The target is the RNA 2',3'-cyclic phosphodiesterase from unclassified Candidatus Omnitrophota.

Target sequence: MRAFIAVEIDHQAKQKISELILQLKKSNADVKWVTEDQMHFTLKFLGNIDKDKVRGISDSISSVSDNFNSFKIAFSRIGAFPSLNHPAVIWLGIDKGAESLKMLNEKIEAALEKSGFERESREFKPHLTLGRVRSDKNMLGLTKLLKETAFCLRNDVQINKLTLFQSNLSPKGATYSILLQKYLQNI

Starting minibinder: MTYQELYRSPEFQRYIREKLPEIKREKLEYLVEHGTEYEFYNYAFDVYIEVYGKDYDSALEFLMFLFQ

This is the structural model for those sequences.
Amino acid sequence: MRAFIAVEIDHQAKQKISELILQLKKSNADVKWVTEDQMHFTLKFLGNIDKDKVRGISDSISSVSDNFNSFKIAFSRIGAFPSLNHPAVIWLGIDKGAESLKMLNEKIEAALEKSGFERESREFKPHLTLGRVRSDKNMLGLTKLLKETAFCLRNDVQINKLTLFQSNLSPKGATYSILLQKYLQNI
Amino acid sequence: MTYQELYRSPEFQRYIREKLPEIKREKLEYLVEHGTEYEFYNYAFDVYIEVYGKDYDSALEFLMFLFQ
């Protein structure tokens, strides 16, 4: 089975990000926008794993969750790759809680390395992809909206659990099933 | 930086020679010479995801690293 470890984003935050996407869709640019099911922070890809490895992975996740406090994140401004003037990918940055996400990622990497999973060599940089640009259709309208649209979150997002997802591929795309969840510690 | 400059970068050239099958390298070369920027980036992202079995955010992180 294909699996990955992620932190989920609460429903209210997903609704606010979906509202932002609806505003950006007004550009009529050629963009493949993410769906709410795709709104999460992947901490580690496990690749194709045997079902008998799930218990060992569960123990590794518990070793992290039992020793990590829950925390809050806040989304920052809209960004784009390579730039807002020349967007190929549109993303939402993280300000508050970015260091806690990086620390959580590092703890997961270390725990899974002990279980035989190769460590990621590049620095974890938390961000949330909103969409990918497929052509230059209505690009001037898109770049104008990216620069002008205010993104204001009223509530911080609580990160309180680690989730092991199974990824199931179909002709219509990937679907995700929860294999297990482990709760972080309360302050 | 342009997508042609990214394609020519030592790090990207090492990646495509060491990790990609010849057919995928040839398509990236075709797109950098004859395609659009969006065709190049979308294929580069899709190929990275396929080769490493990862997601679009991972591919984006790789390309952003090369732009630094």

All structures here were computed rather than measured, so every effect on binding should be read as a prediction.

## Variant 1: Ser58→Asp

Ser58, in binder helix 5, only grazed target Phe45 and Arg122. The calculation favored Ser58→Asp, and this variant became the reference, the design on which later substitutions were made and judged.

Asp58 packed against target Phe45 and formed a salt bridge with target Arg122, a charge pairing that probably explains the gain. Nearby, binder Glu61 reached target Lys125, while binder Phe62 eased away from Arg122.

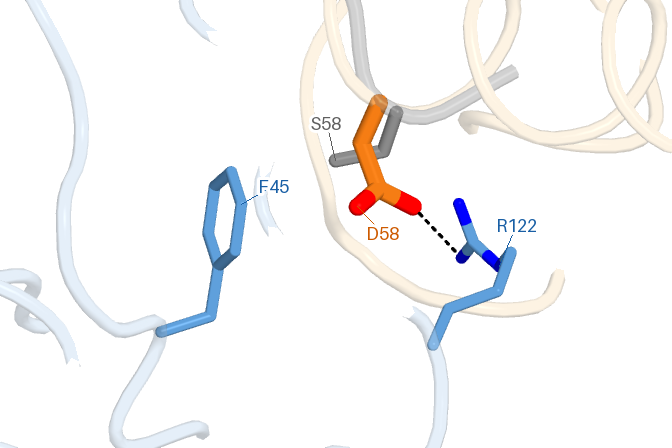
Ser58→Asp beside target Phe45 and Arg122, with the old side chain in gray, the new one in orange and target residues in blue. Dashes in these pictures mark polar contacts in a single prediction; a bond that most other predictions lack is treated as absent in the text.

## Variant 2: Tyr56→Trp + Asp57→Tyr + Asp58→Tyr + Phe65→Gly

These substitutions all lay in helix 5. Tyr56 rested on target Val89, Thr129 and Arg132, and Asp57 touched target His127 and hydrogen-bonded to Thr129. Asp58 and Phe65 both engaged target Arg122.

The combination was strongly disfavored, and no reliable binding mode emerged. Replacing two small polar anchors with aromatic rings may have broken bonds and crowded the site, although no single substitution can be blamed.

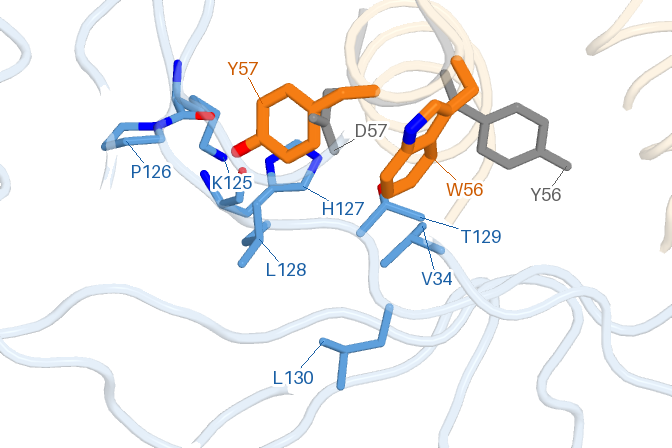
Asp57→Tyr and Tyr56→Trp overlaid on the earlier pose, near target Val34, His127, Leu128 and Thr129.

## Variant 3: Phe67→Gln

Near the end of helix 5, Phe67 lay against target Phe81 and Pro82. The calculation was indifferent to glutamine here, so the reference kept phenylalanine.

Gln67 retained both contacts and added a hydrogen bond to the Pro82 backbone. That bond may have just offset the loss of the hydrophobic ring.

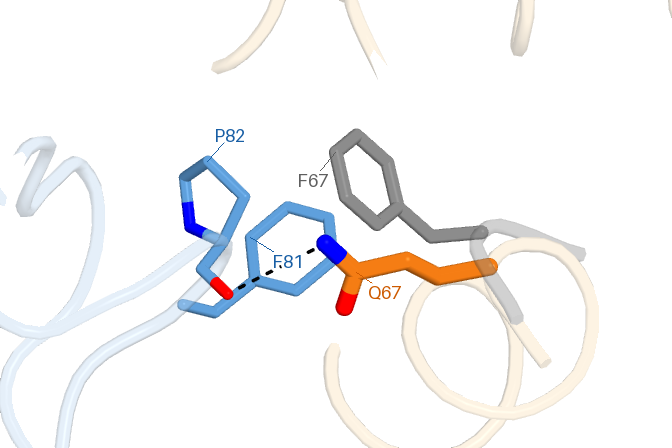
Phe67→Gln next to target Phe81 and Pro82.

## Variant 4: Tyr48→Asp + Asp55→Trp + Asp57→Pro + Phe62→Tyr

Tyr48 in helix 4 hydrogen-bonded to target Arg122, which Phe62 only skimmed. Asp55, in the loop before helix 5, bonded to target Thr42 and touched target Phe45, while Asp57 held target Thr129.

This set was heavily disfavored by the calculation, which could not place the binder with confidence. Several hydrogen-bonding side chains were replaced together, and proline may have strained the backbone, but the effects were not separated.

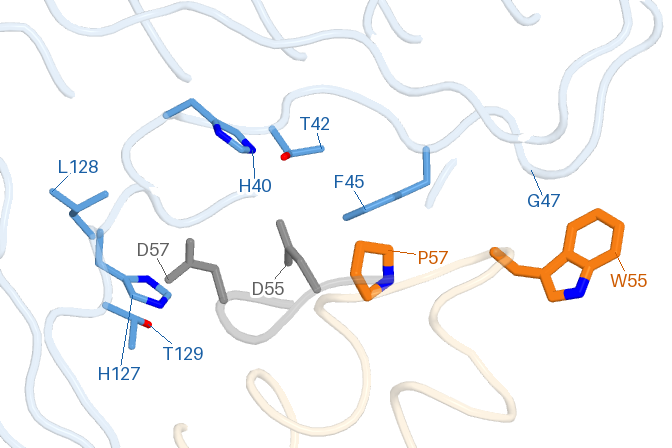
Asp55→Trp and Asp57→Pro overlaid on the earlier pose, near target Thr42, Phe45, His127 and Thr129.

## Variant 5: Lys54→Trp + Asp55→Ser + Tyr56→Leu + Leu60→Trp

Loop residues Lys54 and Asp55 both contacted target Phe45, and Lys54 formed a salt bridge with target Glu120. Tyr56 and Leu60 shared target Val89, with Leu60 also meeting target Phe81, Trp91 and His127.

The calculation disfavored the variant by a wide margin and left its position on the target uncertain. Tryptophan may have been too large for the space around Leu60, though the loop substitutions could equally have been responsible.

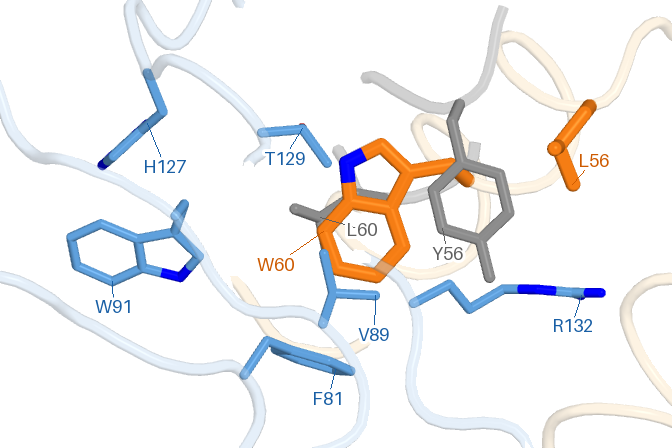
Leu60→Trp and Tyr56→Leu among target Phe81, Val89, Trp91, His127, Thr129 and Arg132.

## Variant 6: Asp55→Leu

Here only Asp55 changed, the loop residue that bonded to target Thr42 and leaned on target Phe45. Leucine was strongly disfavored, and no dependable complex was modeled.

Leucine resembles aspartate in its branching, but its side chain cannot accept a hydrogen bond. The site therefore seemed to need polarity, despite the aromatic neighbor.

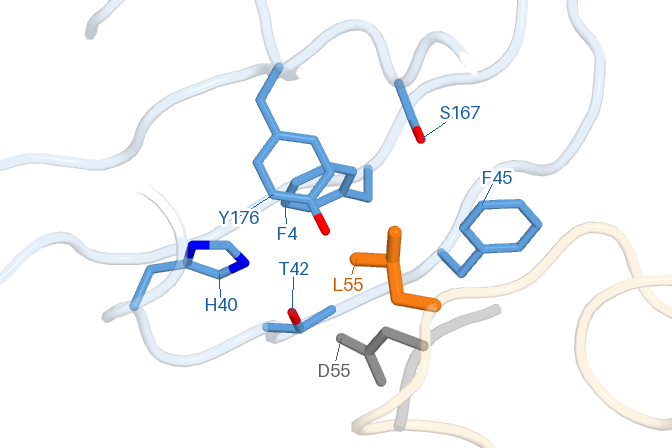
Asp55→Leu with surrounding target residues, including His40, Thr42 and Phe45.

## Variant 7: Glu37→Asp

Glu37, in helix 4, made only glancing contact with target Pro82 and His86 in the reference. Shortening it to aspartate was sharply disfavored, and the binder had no trustworthy placement.

Such faint contacts do not explain the result. Aspartate's lower helix propensity is one possible cause.

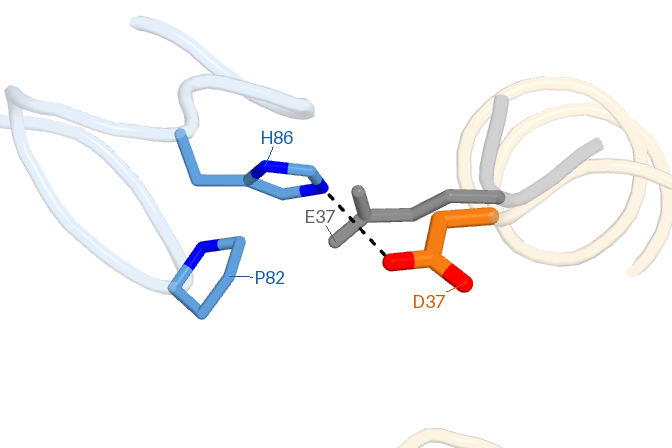
Glu37→Asp near target Pro82 and His86.

## Variant 8: Tyr56→Met

At the start of helix 5, Tyr56 covered target Val89, Thr129 and Arg132. Methionine was favored by the calculation and entered the reference alongside Asp58.

Met56 stayed against Val89 and Arg132 but not Thr129, and the backbone of binder Asn42 gained a hydrogen bond to Arg132. A slimmer, flexible side chain may have let this arginine settle against helix 4.

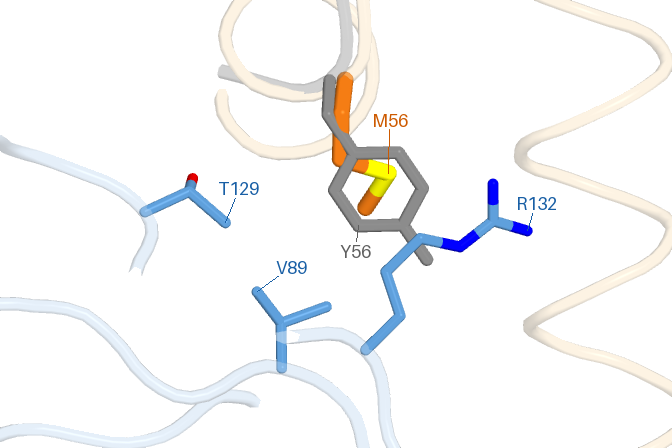
Tyr56→Met beside target Val89, Thr129 and Arg132.

## Variant 9: Lys54→Trp

Lys54 lay on target Phe45 and paired with target Glu120, though it also sat near the like charge of target Arg122. The calculation strongly disfavored tryptophan at this loop position.

Trp54 still touched target Phe45, but the salt bridge was gone. Binder Asn42 also lost its backbone bond to target Arg132, and binder Asp55 left target Phe45. Pairing with Glu120 was probably worth more than relief from the repulsion.

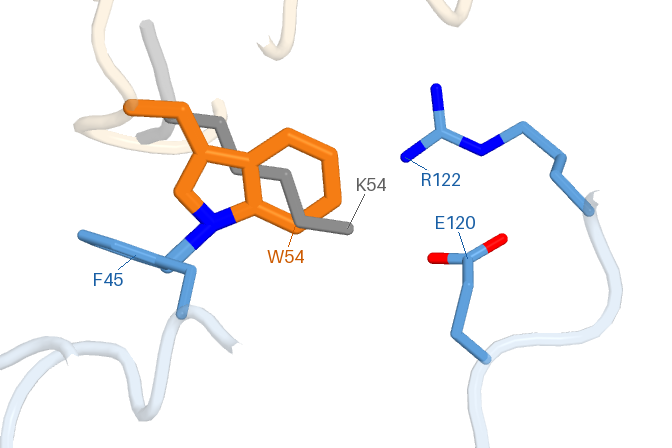
Lys54→Trp with target Phe45, Glu120 and Arg122.

## Variant 10: Tyr3→His + Asp57→Asn + Leu63→Met + Phe65→Glu

Tyr3, in helix 1, had no lasting contact with the target. In helix 5, Asp57 bonded to target Thr129, Leu63 touched target Phe81, and Phe65 rested on target Arg122. The calculation favored the set, and all four substitutions were carried forward.

Asn57 kept the Thr129 bonds and added one to the backbone of target His127, plausibly because an amide can donate hydrogen bonds as well as accept them. Met63 remained on Phe81, Glu65 brushed target Arg122 and Lys125, and His3 stayed clear. Binder Met56 gained contact with Thr129, while binder Asp58 left target Phe45. The credit cannot be assigned to any one substitution.

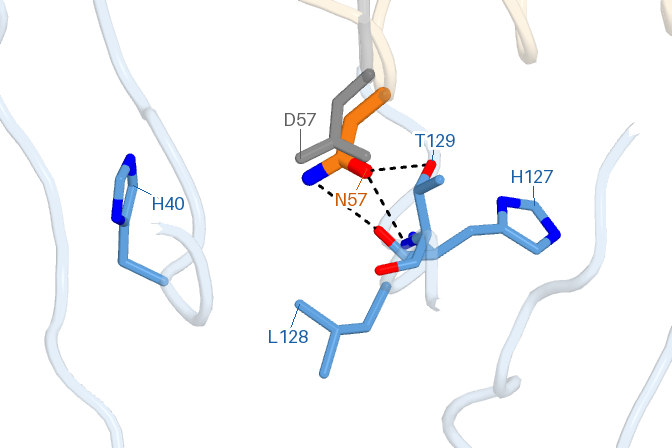
Asp57→Asn near target His40, His127, Leu128 and Thr129.

## Variant 11: Lys54→Asp + Glu61→Asp + Phe62→Tyr + Glu65→Arg

Lys54 bridged to target Glu120, Glu61 touched target Lys125, and Phe62 and Glu65 sat at the fringe of target Arg122. This variant, which reversed two charges, was heavily disfavored.

Asp54 formed a salt bridge with Arg122 but gave up Glu120 and target Phe45, while contacts at the other three positions changed little. The loss at position 54 was a likely contributor, as Lys54→Trp had also suggested.

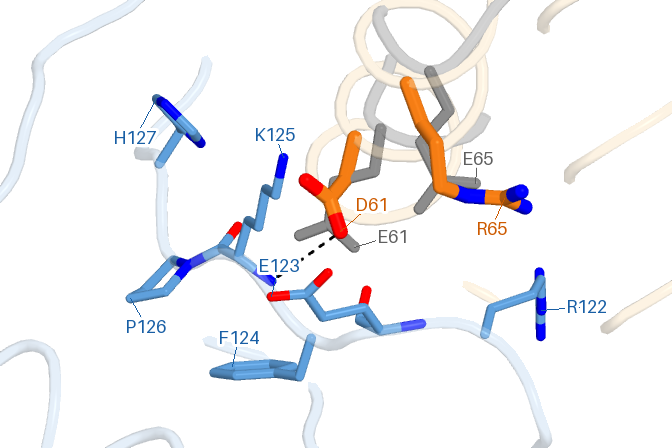
Glu61→Asp and Glu65→Arg along the target segment from Arg122 to His127.

## Variant 12: Lys54→Arg

Lys54, the partner of target Phe45 and Glu120, was next exchanged for arginine. The result was essentially neutral, and lysine stayed.

Arg54 preserved the packing, the salt bridge and the closeness to target Arg122. Together with the tryptophan and aspartate variants, this suggested that a long, positive side chain was what mattered.

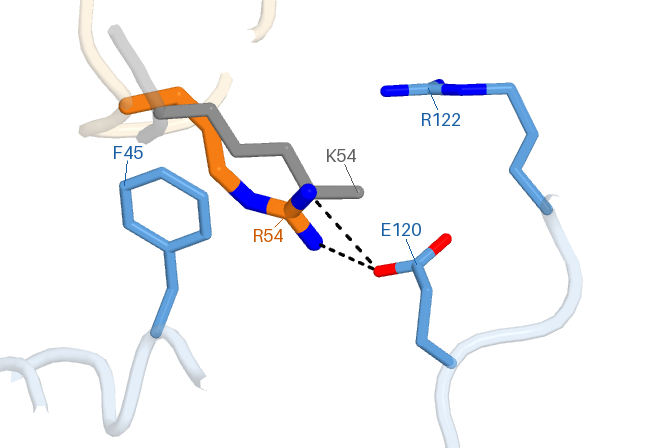
Lys54→Arg with target Phe45, Glu120 and Arg122.

## Variant 13: Glu37→Gln

Glu37 still lay just within reach of target His86. Glutamine was neither favored nor disfavored by the calculation and was not adopted.

Gln37 made no persistent target contact, so the charge appeared dispensable. Glutamine keeps glutamate's length and suits a helix, which might explain why it was tolerated when aspartate was not.

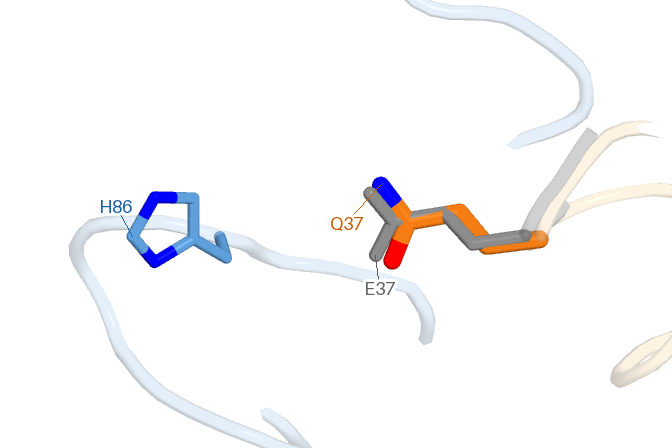
Glu37→Gln near target His86.

## Variant 14: Tyr30→Glu

Tyr30, in helix 3, had no stable partner on the target. Glutamate left the prediction about where it was, and the reference was unchanged.

Glu30 did not engage the target either, which probably explains why so large a chemical change mattered so little.

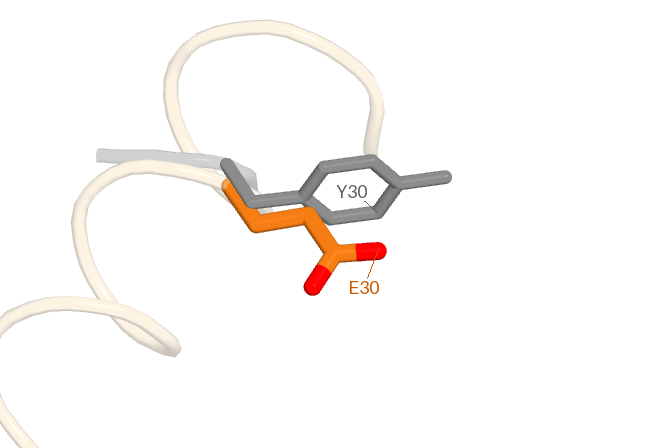
Tyr30→Glu, with no target residue close enough to draw.

## Variant 15: Phe45→Gln

The binder's own Phe45, in helix 4, sat against target Phe81 and Val89. The calculation disfavored glutamine in its place.

Gln45 only grazed target Val89 and Arg132. Binder Asn42 lost its backbone bond to Arg132, and binder Lys54 and Asp55 slipped off target Phe45. New contacts with target Thr42 and Val34 apparently could not make up for these losses and the missing aromatic packing.

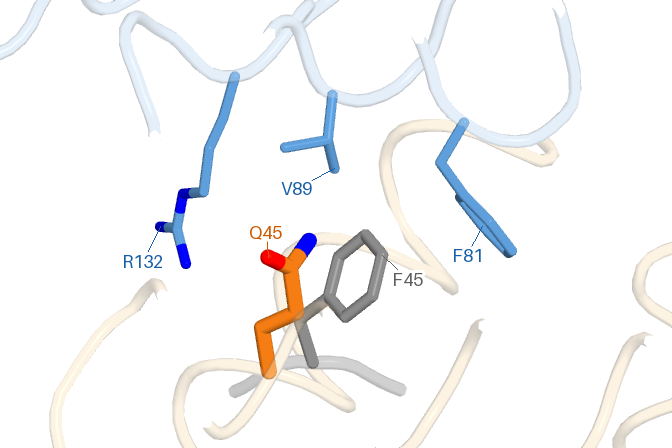
Binder Phe45→Gln beside target Phe81, Val89 and Arg132.

## Variant 16: Phe45→His + Gly53→Ile + Leu60→Tyr + Phe67→Leu

Binder Phe45, Leu60 and Phe67 all met the hydrophobic patch around target Phe81, while loop residue Gly53 lightly touched target Arg2 and Phe45. The combination was strongly disfavored and gave no convincing bound arrangement.

Polar groups may have suited the patch poorly, or isoleucine may have restricted the loop. This variant could not distinguish those explanations.

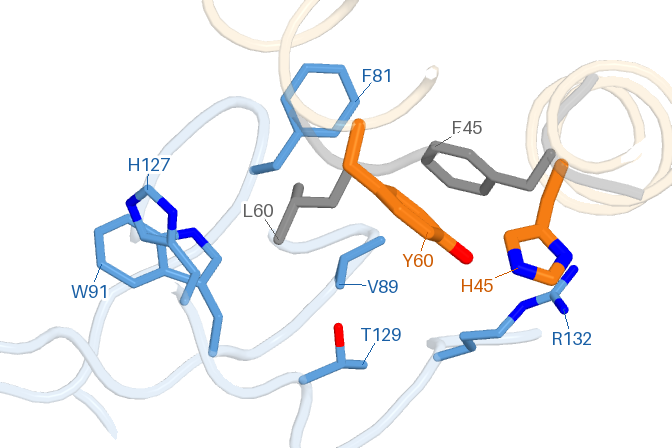
Leu60→Tyr and Phe45→His overlaid on the earlier pose, near target Phe81, Val89, Trp91 and His127.

## The resulting design and the target's preferences

The best design was variant 10, which the calculation strongly favored over the start and modeled with a confident interface. It carried Tyr3→His + Tyr56→Met + Asp57→Asn + Ser58→Asp + Leu63→Met + Phe65→Glu.

Final sequence: MTHQELYRSPEFQRYIREKLPEIKREKLEYLVEHGTEYEFYNYAFDVYIEVYGKDMNDALEFMMELFQ

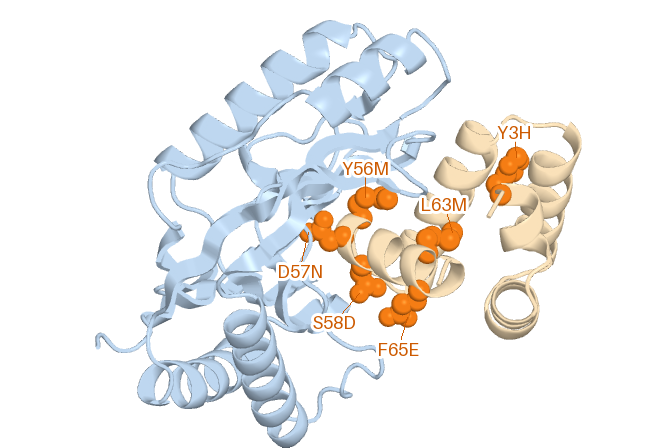
The final complex, with the target in pale blue, the binder in pale orange and side chains that differ from the start as orange spheres.

The predictions favored hydrophobic cover for target Phe81, Val89 and Trp91, supplied by binder Tyr41, Phe45, Met56, Leu60, Met63, Met64 and Phe67. Phenylalanine was preferred to glutamine at position 45 and methionine to tyrosine at 56, whereas position 67 tolerated glutamine. Binder Tyr38, Asn42 and Asp46 engaged the target stretch from Arg132 to Met139, but were never varied.

Around this core, the predictions favored matched polar partners: a long, positive side chain at binder position 54 for target Glu120, aspartate at 58 for target Arg122, and aspartate over leucine at 55. A small hydrogen-bonding residue at 57 suited target Thr129, though asparagine was tested only in combination.

They argued against removing the positive charge at 54, shortening Glu37 to aspartate, or introducing bulky residues as part of several simultaneous changes to the loop and early helix 5.